# Shaping a minibinder for a DUF4279 domain

A lone cysteine sits among arginines and aromatic rings at this binding site, a stretch of strands and loops on a DUF4279 domain-containing protein from Rubripirellula lacrimiformis. Its partner is an 89-residue minibinder. All structures here are computed, and the effect of each change is inferred from the predicted interface rather than measured.

Target sequence: MTRVTTGLNDYRYVASLYIDHPTVDPDAITRGMPIKPDRICRIGDPKRTPREGFYDRTHWSVKLQTPADGDVAEFLSMVFERLDSSRALLTELADTGGRAEIFIGLFADRCCDFEMPPTLLANLASLSLGLRLDYYGPDRSPPTP

Starting binder: METLTARMTREQLEILLEILMDITLRDPAVEFLDENNYIIYLLGSHIIFYVSRDPDTGILTVIIVDRGGGSRYAEEVVEVIEEYVERIR

Modelled complex:
Amino acid sequence: MTRVTTGLNDYRYVASLYIDHPTVDPDAITRGMPIKPDRICRIGDPKRTPREGFYDRTHWSVKLQTPADGDVAEFLSMVFERLDSSRALLTELADTGGRAEIFIGLFADRCCDFEMPPTLLANLASLSLGLRLDYYGPDRSPPTP
Amino acid sequence: METLTARMTREQLEILLEILMDITLRDPAVEFLDENNYIIYLLGSHIIFYVSRDPDTGILTVIIVDRGGGSRYAEEVVEVIEEYVERIR
Repeated sequence: MTRVTTGLNDYRYVASLYIDHPTVDPDAITRGMPIKPDRICRIGDPKRTPREGFYDRTHWSVKLQTPADGDVAEFLSMVFERLDSSRALLTELADTGGRAEIFIGLFADRCCDFEMPPTLLANLASLSLGLRLDYYGPDRSPPTP
Repeated sequence: METLTARMTREQLEILLEILMDITLRDPAVEFLDENNYIIYLLGSHIIFYVSRDPDTGILTVIIVDRGGGSRYAEEVVEVIEEYVERIR
């Protein structure tokens, strides 16, 4: 029996990196990362109206560029290679109560799949990176009046 | 909130999305259907915005739908959306 492995994805995806921490200065995250953030929430800053209160944790996030034709596993391998230089930072964040997550928004109209080899899973875990997948299926048509 | 429909300017929609991105901490994804119709995915929340632009006035009709019940942020996102829409009415 032959597995069909095309070079074409049956899905599209977007990705981001999210870091959450109880105390770290977000500027320290920026200094230790190979990419600048799109959004920071600083402890003690007020939330925007109509939200009430103040942030009590550091939030740091950035959109990650995804390859035009690479699958999710290929993309995640590239993220691992890029973030390997930040290993000490990511490890320290995890050891001090923080959390780092690669988020993937996956868009597919039909059945799709991708493979996560054991080495990739081990590599992501070695950087204390979580993975979140949000799936957006064929029910994307605008509501009818 | 299953479905909420609101009319707003492009600037009002941009402000709402900025507020919501402080909750979800993900940039929205956008899918263009044509010149005047597009879909905004508020990633992390499973909330989807269907935007229709009036070509004569530029005013947007925005249909906001929660498609992924039980999303991690849905309760706060819904509350903020409902309050913001009421505020700009």

Every change is made to the binder. Each mutant is compared with the working design, the best so far, which is initially the starting binder.

## 1. R10E, L25G and Y41T

Problem: What happens when a charge is reversed and two side chains shrink?

Solution: The modelled interaction gets weaker. Binder loop residue Leu25 rests against target Tyr18, Arg39 and His59, whereas glycine only grazes Tyr18. On the binder's third strand, threonine loses the hydrogen bond from Tyr41 to target Arg140. Position 10 makes no steady contact either way. Lost packing is a plausible cause, but no single change can be blamed.

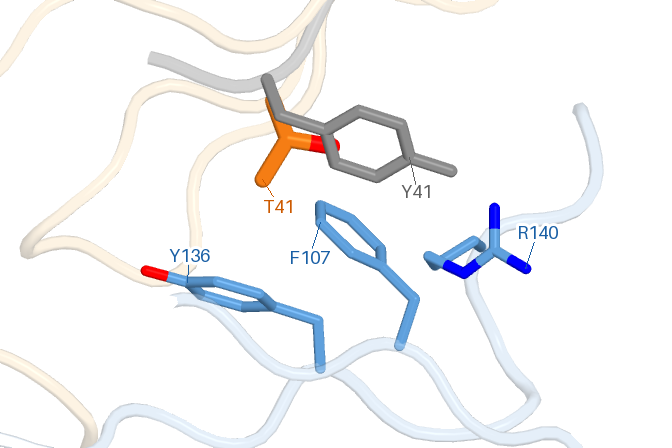
Y41T near target Phe107, Tyr136 and Arg140, with the old side chain gray, the new one orange and target residues blue. In every panel, a dashed line is a polar contact in that particular model; the text follows the consensus of the predictions, so the two can differ.

## 2. R72K

Problem: Can lysine stand in for this loop arginine?

Solution: Predicted binding is about the same, and the working design stays. Binder Arg72 forms a salt bridge with target Glu101 but also lies near the positive Arg99 and Arg132. Lysine makes no steady contact, so an attraction and a repulsion may disappear together.

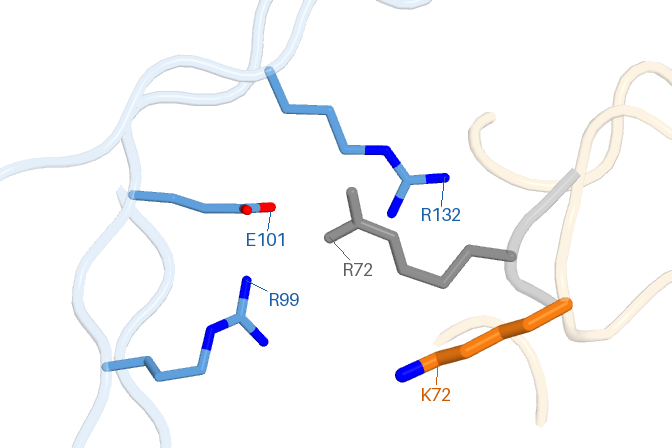
R72K beside target Arg99, Glu101 and Arg132.

## 3. R10E, I19D and Y50F

Problem: What follows from adding two acids and removing a hydroxyl?

Solution: The calculation shows no clear preference, so none is kept. In the binder's first helix, Asp19 trades isoleucine's packing on target Arg48, Pro50 and Arg51 for a salt bridge to Arg48. Binder Phe50 lies along the target's Arg140 loop much as tyrosine does, and Glu10 stays out of contact. Gains and losses could be cancelling.

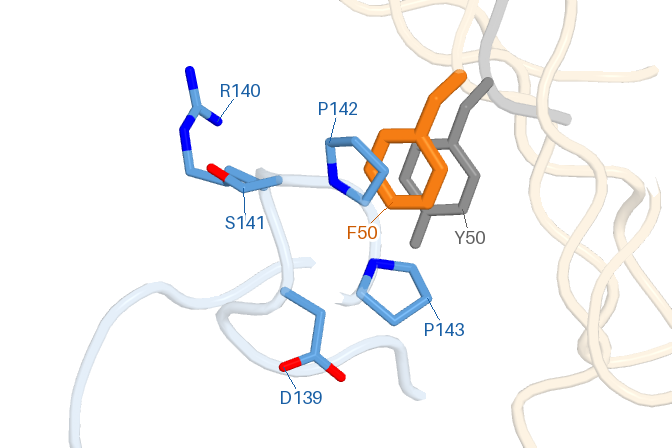
Y50F along target residues Asp139 to Pro143.

## 4. R26P

Problem: Does this binder loop tolerate proline?

Solution: The modelled interaction is essentially unchanged, and Arg26 stays. Proline still touches target Phe103 but gives up Tyr18 and the salt bridge to Glu101. It also removes a positive charge near target Arg132, which may compensate.

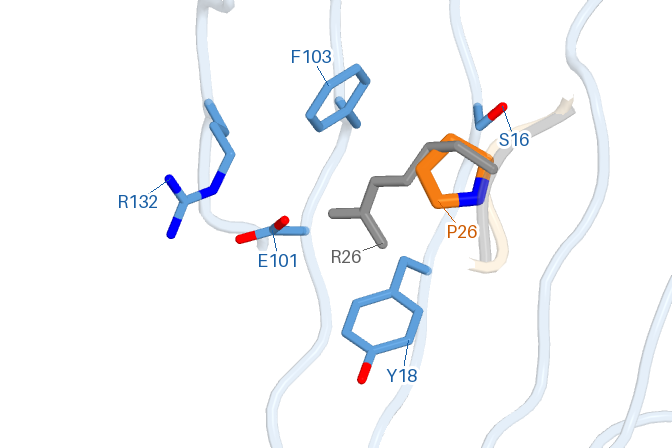
R26P with target Ser16, Tyr18, Glu101, Phe103 and Arg132.

## 5. L25F

Problem: How does an aromatic ring compare with leucine in this loop?

Solution: L25F is predicted to improve binding and enters the working design. Binder Phe25 keeps leucine's packing on target Tyr18, Arg39 and His59 and also reaches Cys41, although a backbone hydrogen bond to Ser61 goes. The flat ring probably fits this patch more snugly. Nearby, binder Asp22 gains backbone hydrogen bonds with target Arg51 and Tyr55.

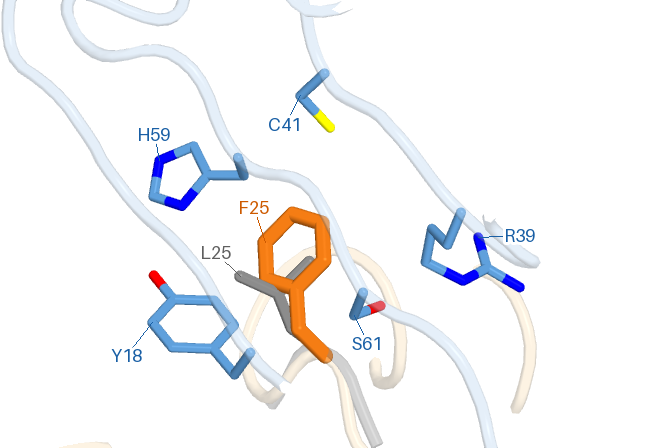
L25F among target Tyr18, Arg39, Cys41, His59 and Ser61.

## 6. E18W, M21G and R67Y

Problem: What if two charged residues become aromatic and a helix gains a glycine?

Solution: The trio is predicted to stabilize the complex, and all three changes are carried forward. In the binder's first helix, Trp18 exchanges salt bridges with target Arg39 and Arg48 for packing and a backbone hydrogen bond with Arg48. Gly21 replaces methionine's packing on Arg39 with a backbone hydrogen bond, and binder Asp22 settles against target Tyr55. Binder Tyr67, like the arginine before it, only brushes the target. This mutant alone cannot divide the credit.

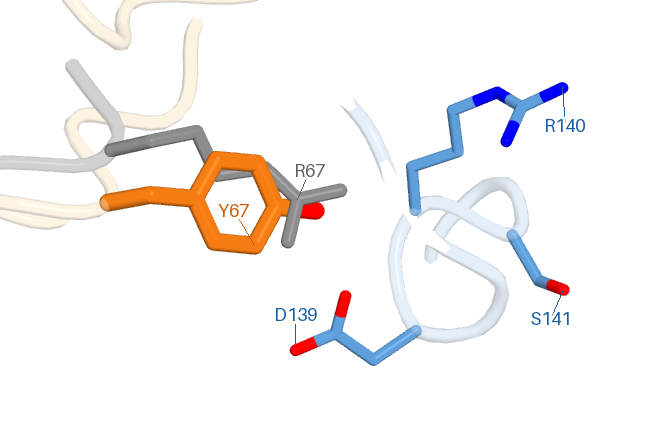
R67Y near target Asp139, Arg140 and Ser141.

## 7. L33Q, L42I and L43F

Problem: What comes of replacing three leucines at once?

Solution: This mutant is disfavored by the calculation. Binder Phe43 extends leucine's loop contacts with target Phe103 and Tyr136 to Val14, Gly105 and Phe107, while positions 33 and 42 contribute little directly. However, binder Trp18 and Asp22 lose hydrogen bonds to target Arg48. Extra packing in one place need not help the whole interface.

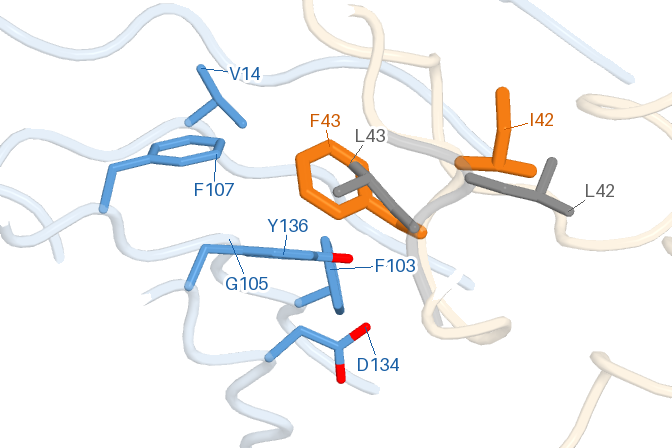
L43F and L42I with target Val14, Phe103, Gly105, Phe107, Asp134 and Tyr136.

## 8. D22N, A29K and I63V

Problem: How does the binder respond to losing an acid, gaining a base and trimming an isoleucine?

Solution: The modelled interaction gets much weaker. Binder Asn22 still hydrogen-bonds to target Arg48 but, being neutral, cannot keep aspartate's salt bridges to Arg39 and Arg48. On the binder's strands, Lys29 reaches target Val14 and Phe107, while Val63 pulls back from Pro143. The lost charge is a reasonable suspect, though it is not tested alone.

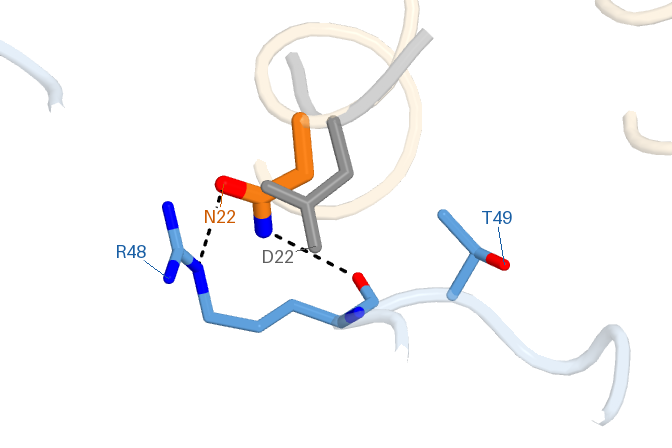
D22N near target Arg48 and Thr49, with the old binder laid onto the new pose.

## 9. F25L, Y50R and R53K

Problem: What if two rings give way to leucine and arginine, alongside an arginine-to-lysine swap?

Solution: The set is predicted to impair binding severely. Binder Leu25 loses target Arg39, Cys41 and Tyr55, on which phenylalanine packs in the working design. Binder Tyr50 lies along target Arg140 to Pro143, but arginine retains only Pro142. Position 53 has no steady contact. Two separate patches thus loosen together.

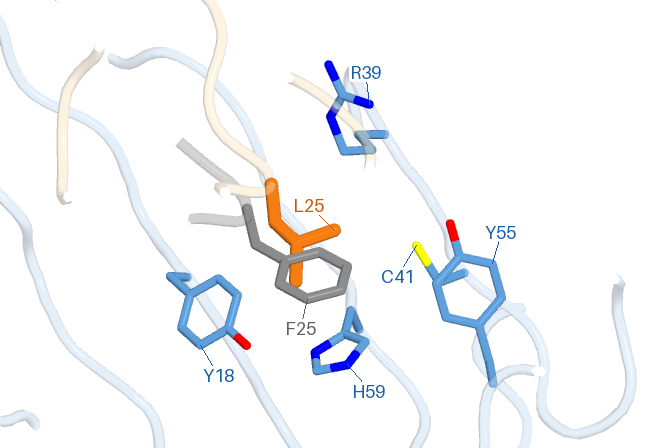
F25L with target Tyr18, Arg39, Cys41, Tyr55 and His59.

## 10. Y41Q

Problem: Can glutamine do the job of this strand tyrosine?

Solution: The calculation strongly disfavors it. Binder Gln41 still touches target Phe107 and Tyr136 but neither packs against Arg140 nor hydrogen-bonds to it. Threonine loses the same partner in mutant 1, suggesting that tyrosine's ring and hydroxyl together span the gap from the aromatic pair to the arginine.

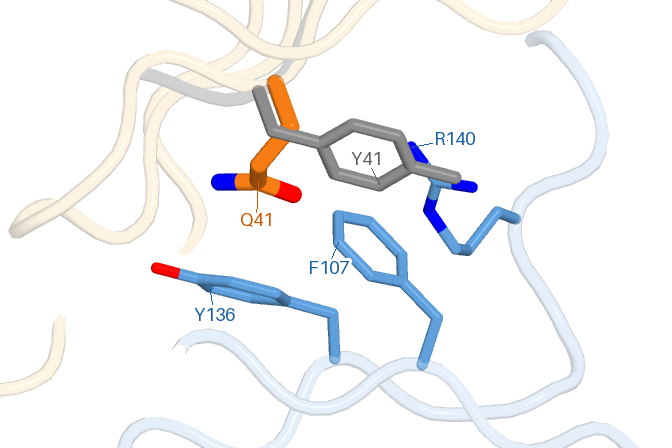
Y41Q facing target Phe107, Tyr136 and Arg140.

## 11. F25Y, A29L and L42V

Problem: What results from an added hydroxyl, a larger strand residue and a smaller loop residue?

Solution: Predicted binding weakens. Binder Tyr25 hydrogen-bonds to target His59 and gains Tyr18 but leaves Tyr55. Binder Leu29 adds packing on target Val14 and Phe107, and Val42 still just skims Tyr136. Meanwhile, binder Asp27 loses its links to target Tyr18 and Lys63. The new contacts apparently do not pay for the losses.

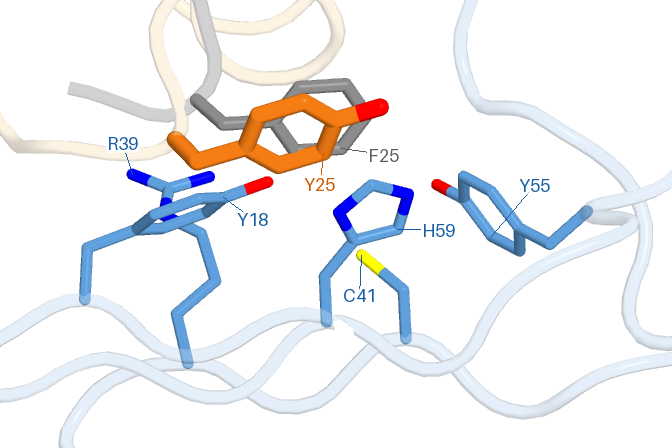
F25Y among target Tyr18, Arg39, Cys41, Tyr55 and His59.

## 12. W18E, I19L and F25L

Problem: What happens when two positions revert and an isoleucine becomes leucine?

Solution: These changes are predicted to destabilize the complex greatly. Binder Glu18 forms a salt bridge with target Arg48 in place of tryptophan's packing, and Leu25 no longer reaches Cys41 or Tyr55. Binder position 19 is marginal with either side chain. The result is consistent with both rings mattering.

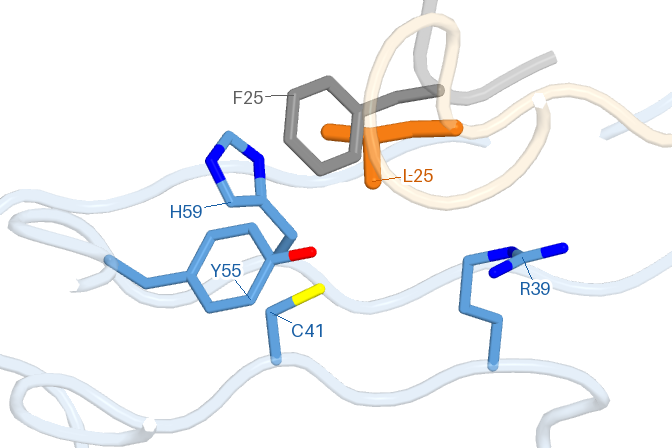
F25L beside target Arg39, Cys41, Tyr55 and His59.

## 13. W18E

Problem: Taken alone, does glutamate or tryptophan better suit this helix position?

Solution: With glutamate, the modelled interaction gets weaker. Binder Glu18 regains salt bridges to target Arg39 and Arg48, but Asp22 loses its packing on Arg48 and its hydrogen bond to Tyr55. Arginine offers a flat surface as well as a charge, and covering it with a ring seems more useful here. This supports a share of the credit for Trp18 in mutant 6.

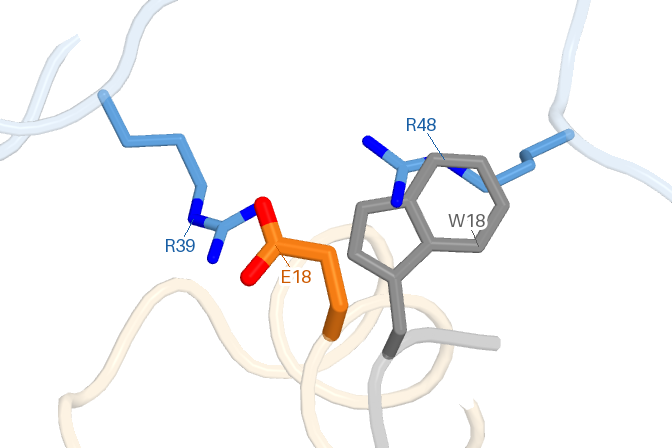
W18E next to target Arg39 and Arg48.

## 14. L43A

Problem: Is alanine enough at this loop position?

Solution: Predicted binding falls sharply. Binder Leu43 touches target Phe103 and Tyr136, whereas alanine reaches only Phe103. The binder shifts, and its Gly21 and Phe25 lose contact with target Arg39. Leucine's nonpolar bulk probably helps seat the whole binder.

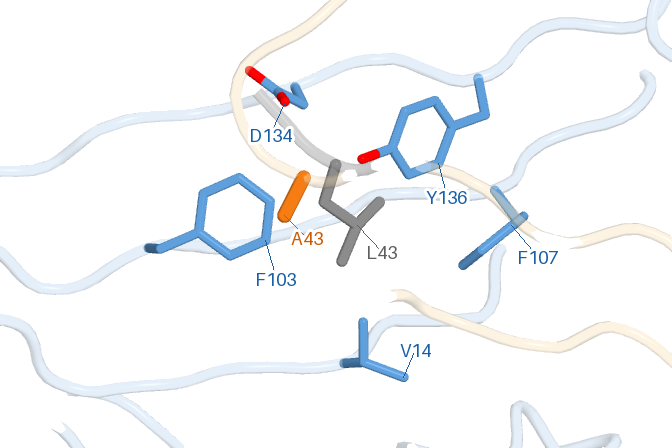
L43A with target Val14, Phe103, Phe107, Asp134 and Tyr136.

## 15. Y67W

Problem: What does a larger ring do in this binder loop?

Solution: Y67W is predicted to impair binding. Both rings merely graze target Asp139, Arg140 and Ser141, so local contacts do not explain the difference.

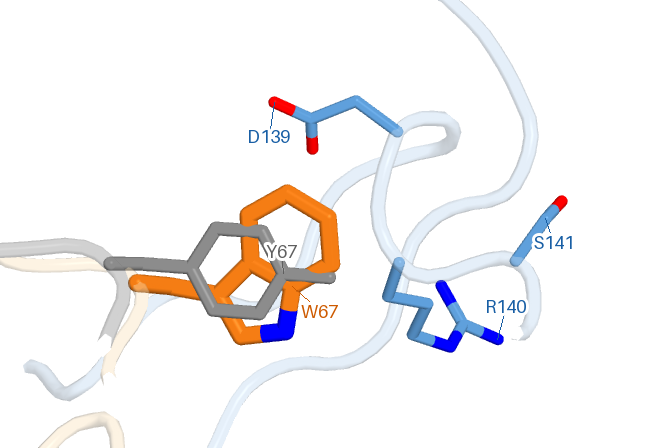
Y67W near target Asp139, Arg140 and Ser141.

## 16. G21R

Problem: How does arginine fare in place of the helix glycine?

Solution: The complex is predicted to be far less stable. Binder Gly21 makes a backbone hydrogen bond to target Arg39, whereas Arg21 makes only glancing contact with Arg39 and Arg48. A long, positive side chain may both obstruct close approach and repel these arginines.

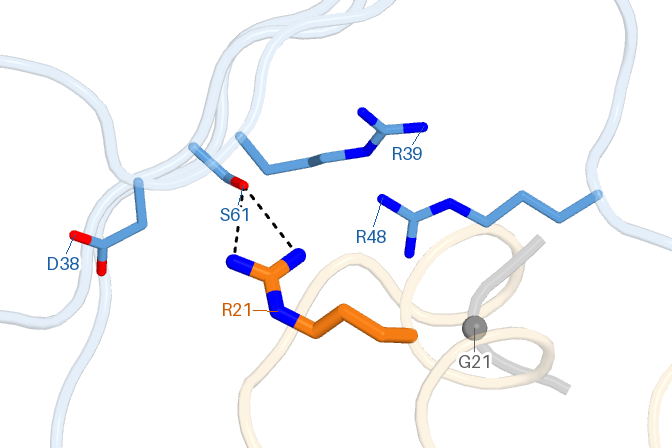
G21R with target Asp38, Arg39, Arg48 and Ser61.

## 17. E31W

Problem: What does exchanging glutamate for tryptophan do on the binder's second strand?

Solution: The calculation disfavors the exchange. Binder Glu31 forms salt bridges with target Arg12 and Arg140. Tryptophan packs on both and on Phe107, but the pose moves and binder Asp22 loses packing on target Arg48. Unlike binder position 18, this position appears to prefer the charge.

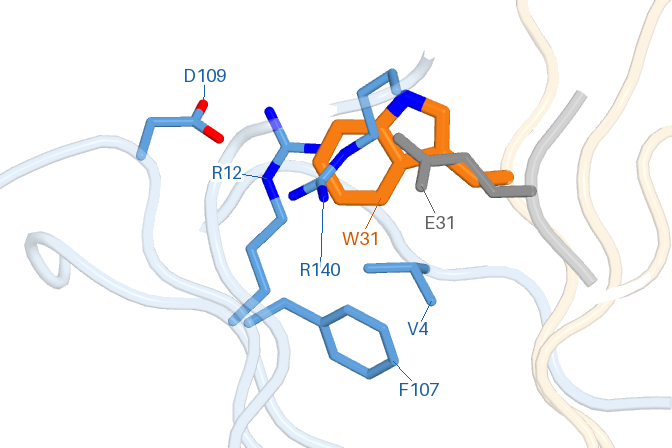
E31W among target Val4, Arg12, Phe107, Asp109 and Arg140.

## 18. F25W

Problem: How does a double ring compare with phenylalanine?

Solution: The modelled interaction weakens. Binder Trp25 keeps all of phenylalanine's partners and adds target Tyr18 and Ile40, but binder Asp27 loses its backbone hydrogen bond to Tyr18. With leucine also scoring below phenylalanine, this patch seems to suit an intermediate size.

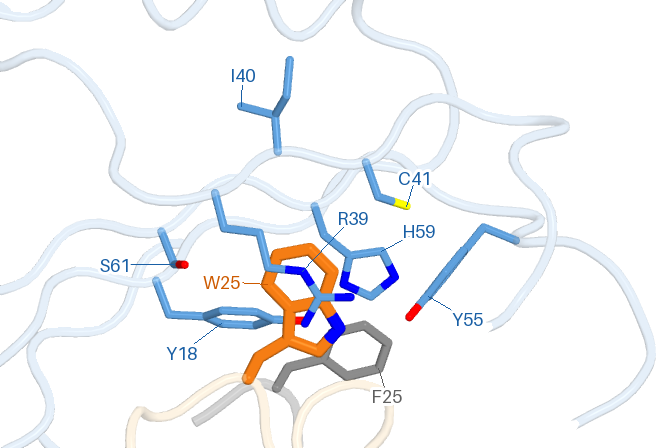
F25W with target Tyr18, Arg39, Ile40, Cys41, Tyr55, His59 and Ser61.

## 19. L42I

Problem: Does moving a single branch in this loop side chain matter?

Solution: L42I is predicted to destabilize the complex. Either residue only brushes target Tyr136, yet binder Trp18 and Asp22 lose hydrogen bonds to target Arg48, as in mutant 7. Branching nearer the backbone may alter the loop, though direct contacts offer no explanation.

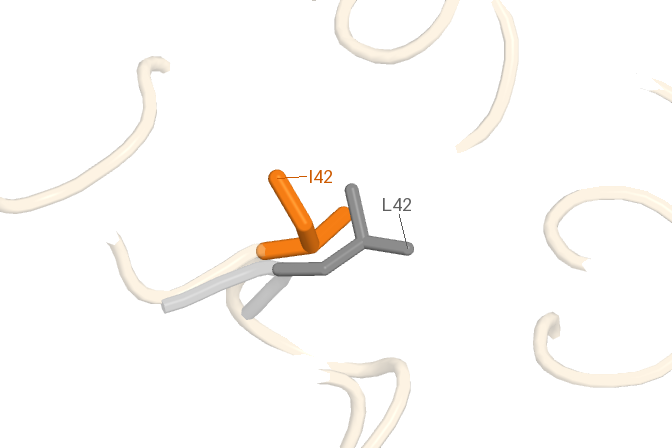
L42I, with no target residue close enough to be drawn.

## What the target wants

The best design is mutant 6, carrying E18W, M21G, L25F and R67Y. It is predicted to bind far better than the starting binder, with a confidently modelled interface.

Final binder: METLTARMTREQLEILLWILGDITFRDPAVEFLDENNYIIYLLGSHIIFYVSRDPDTGILTVIIVDYGGGSRYAEEVVEVIEEYVERIR

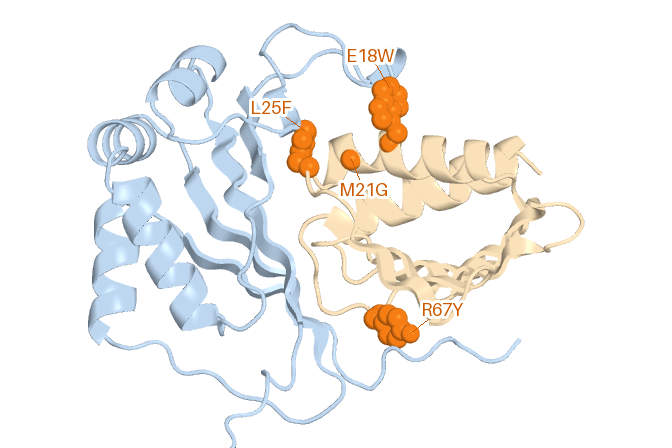
The final complex, with the target pale blue, the binder pale orange and side chains that differ from the start as orange spheres.

Around target Arg39 and Arg48, the predictions favor a binder helix with tryptophan at 18, glycine over arginine at 21 and probably an acid at 22. Binder position 25 does best with phenylalanine against target Arg39, Cys41, Tyr55 and His59.

Across the site, they favor binder Leu43 against target Phe103 and Tyr136, Tyr41 reaching from Phe107 to Arg140, and Glu31 pairing with Arg12 and Arg140. A ring at binder position 50 appears to suit the target's Arg140 to Pro143 loop, although the evidence comes only from combined changes. Binder positions 26 and 72 look more forgiving.

The calculation argues against adding positive charge at binder position 21, shrinking 41 or 43, placing tryptophan at 25, 31 or 67, and using isoleucine at 42. It favors side chains that fit their own patch while leaving the rest of the interface in place.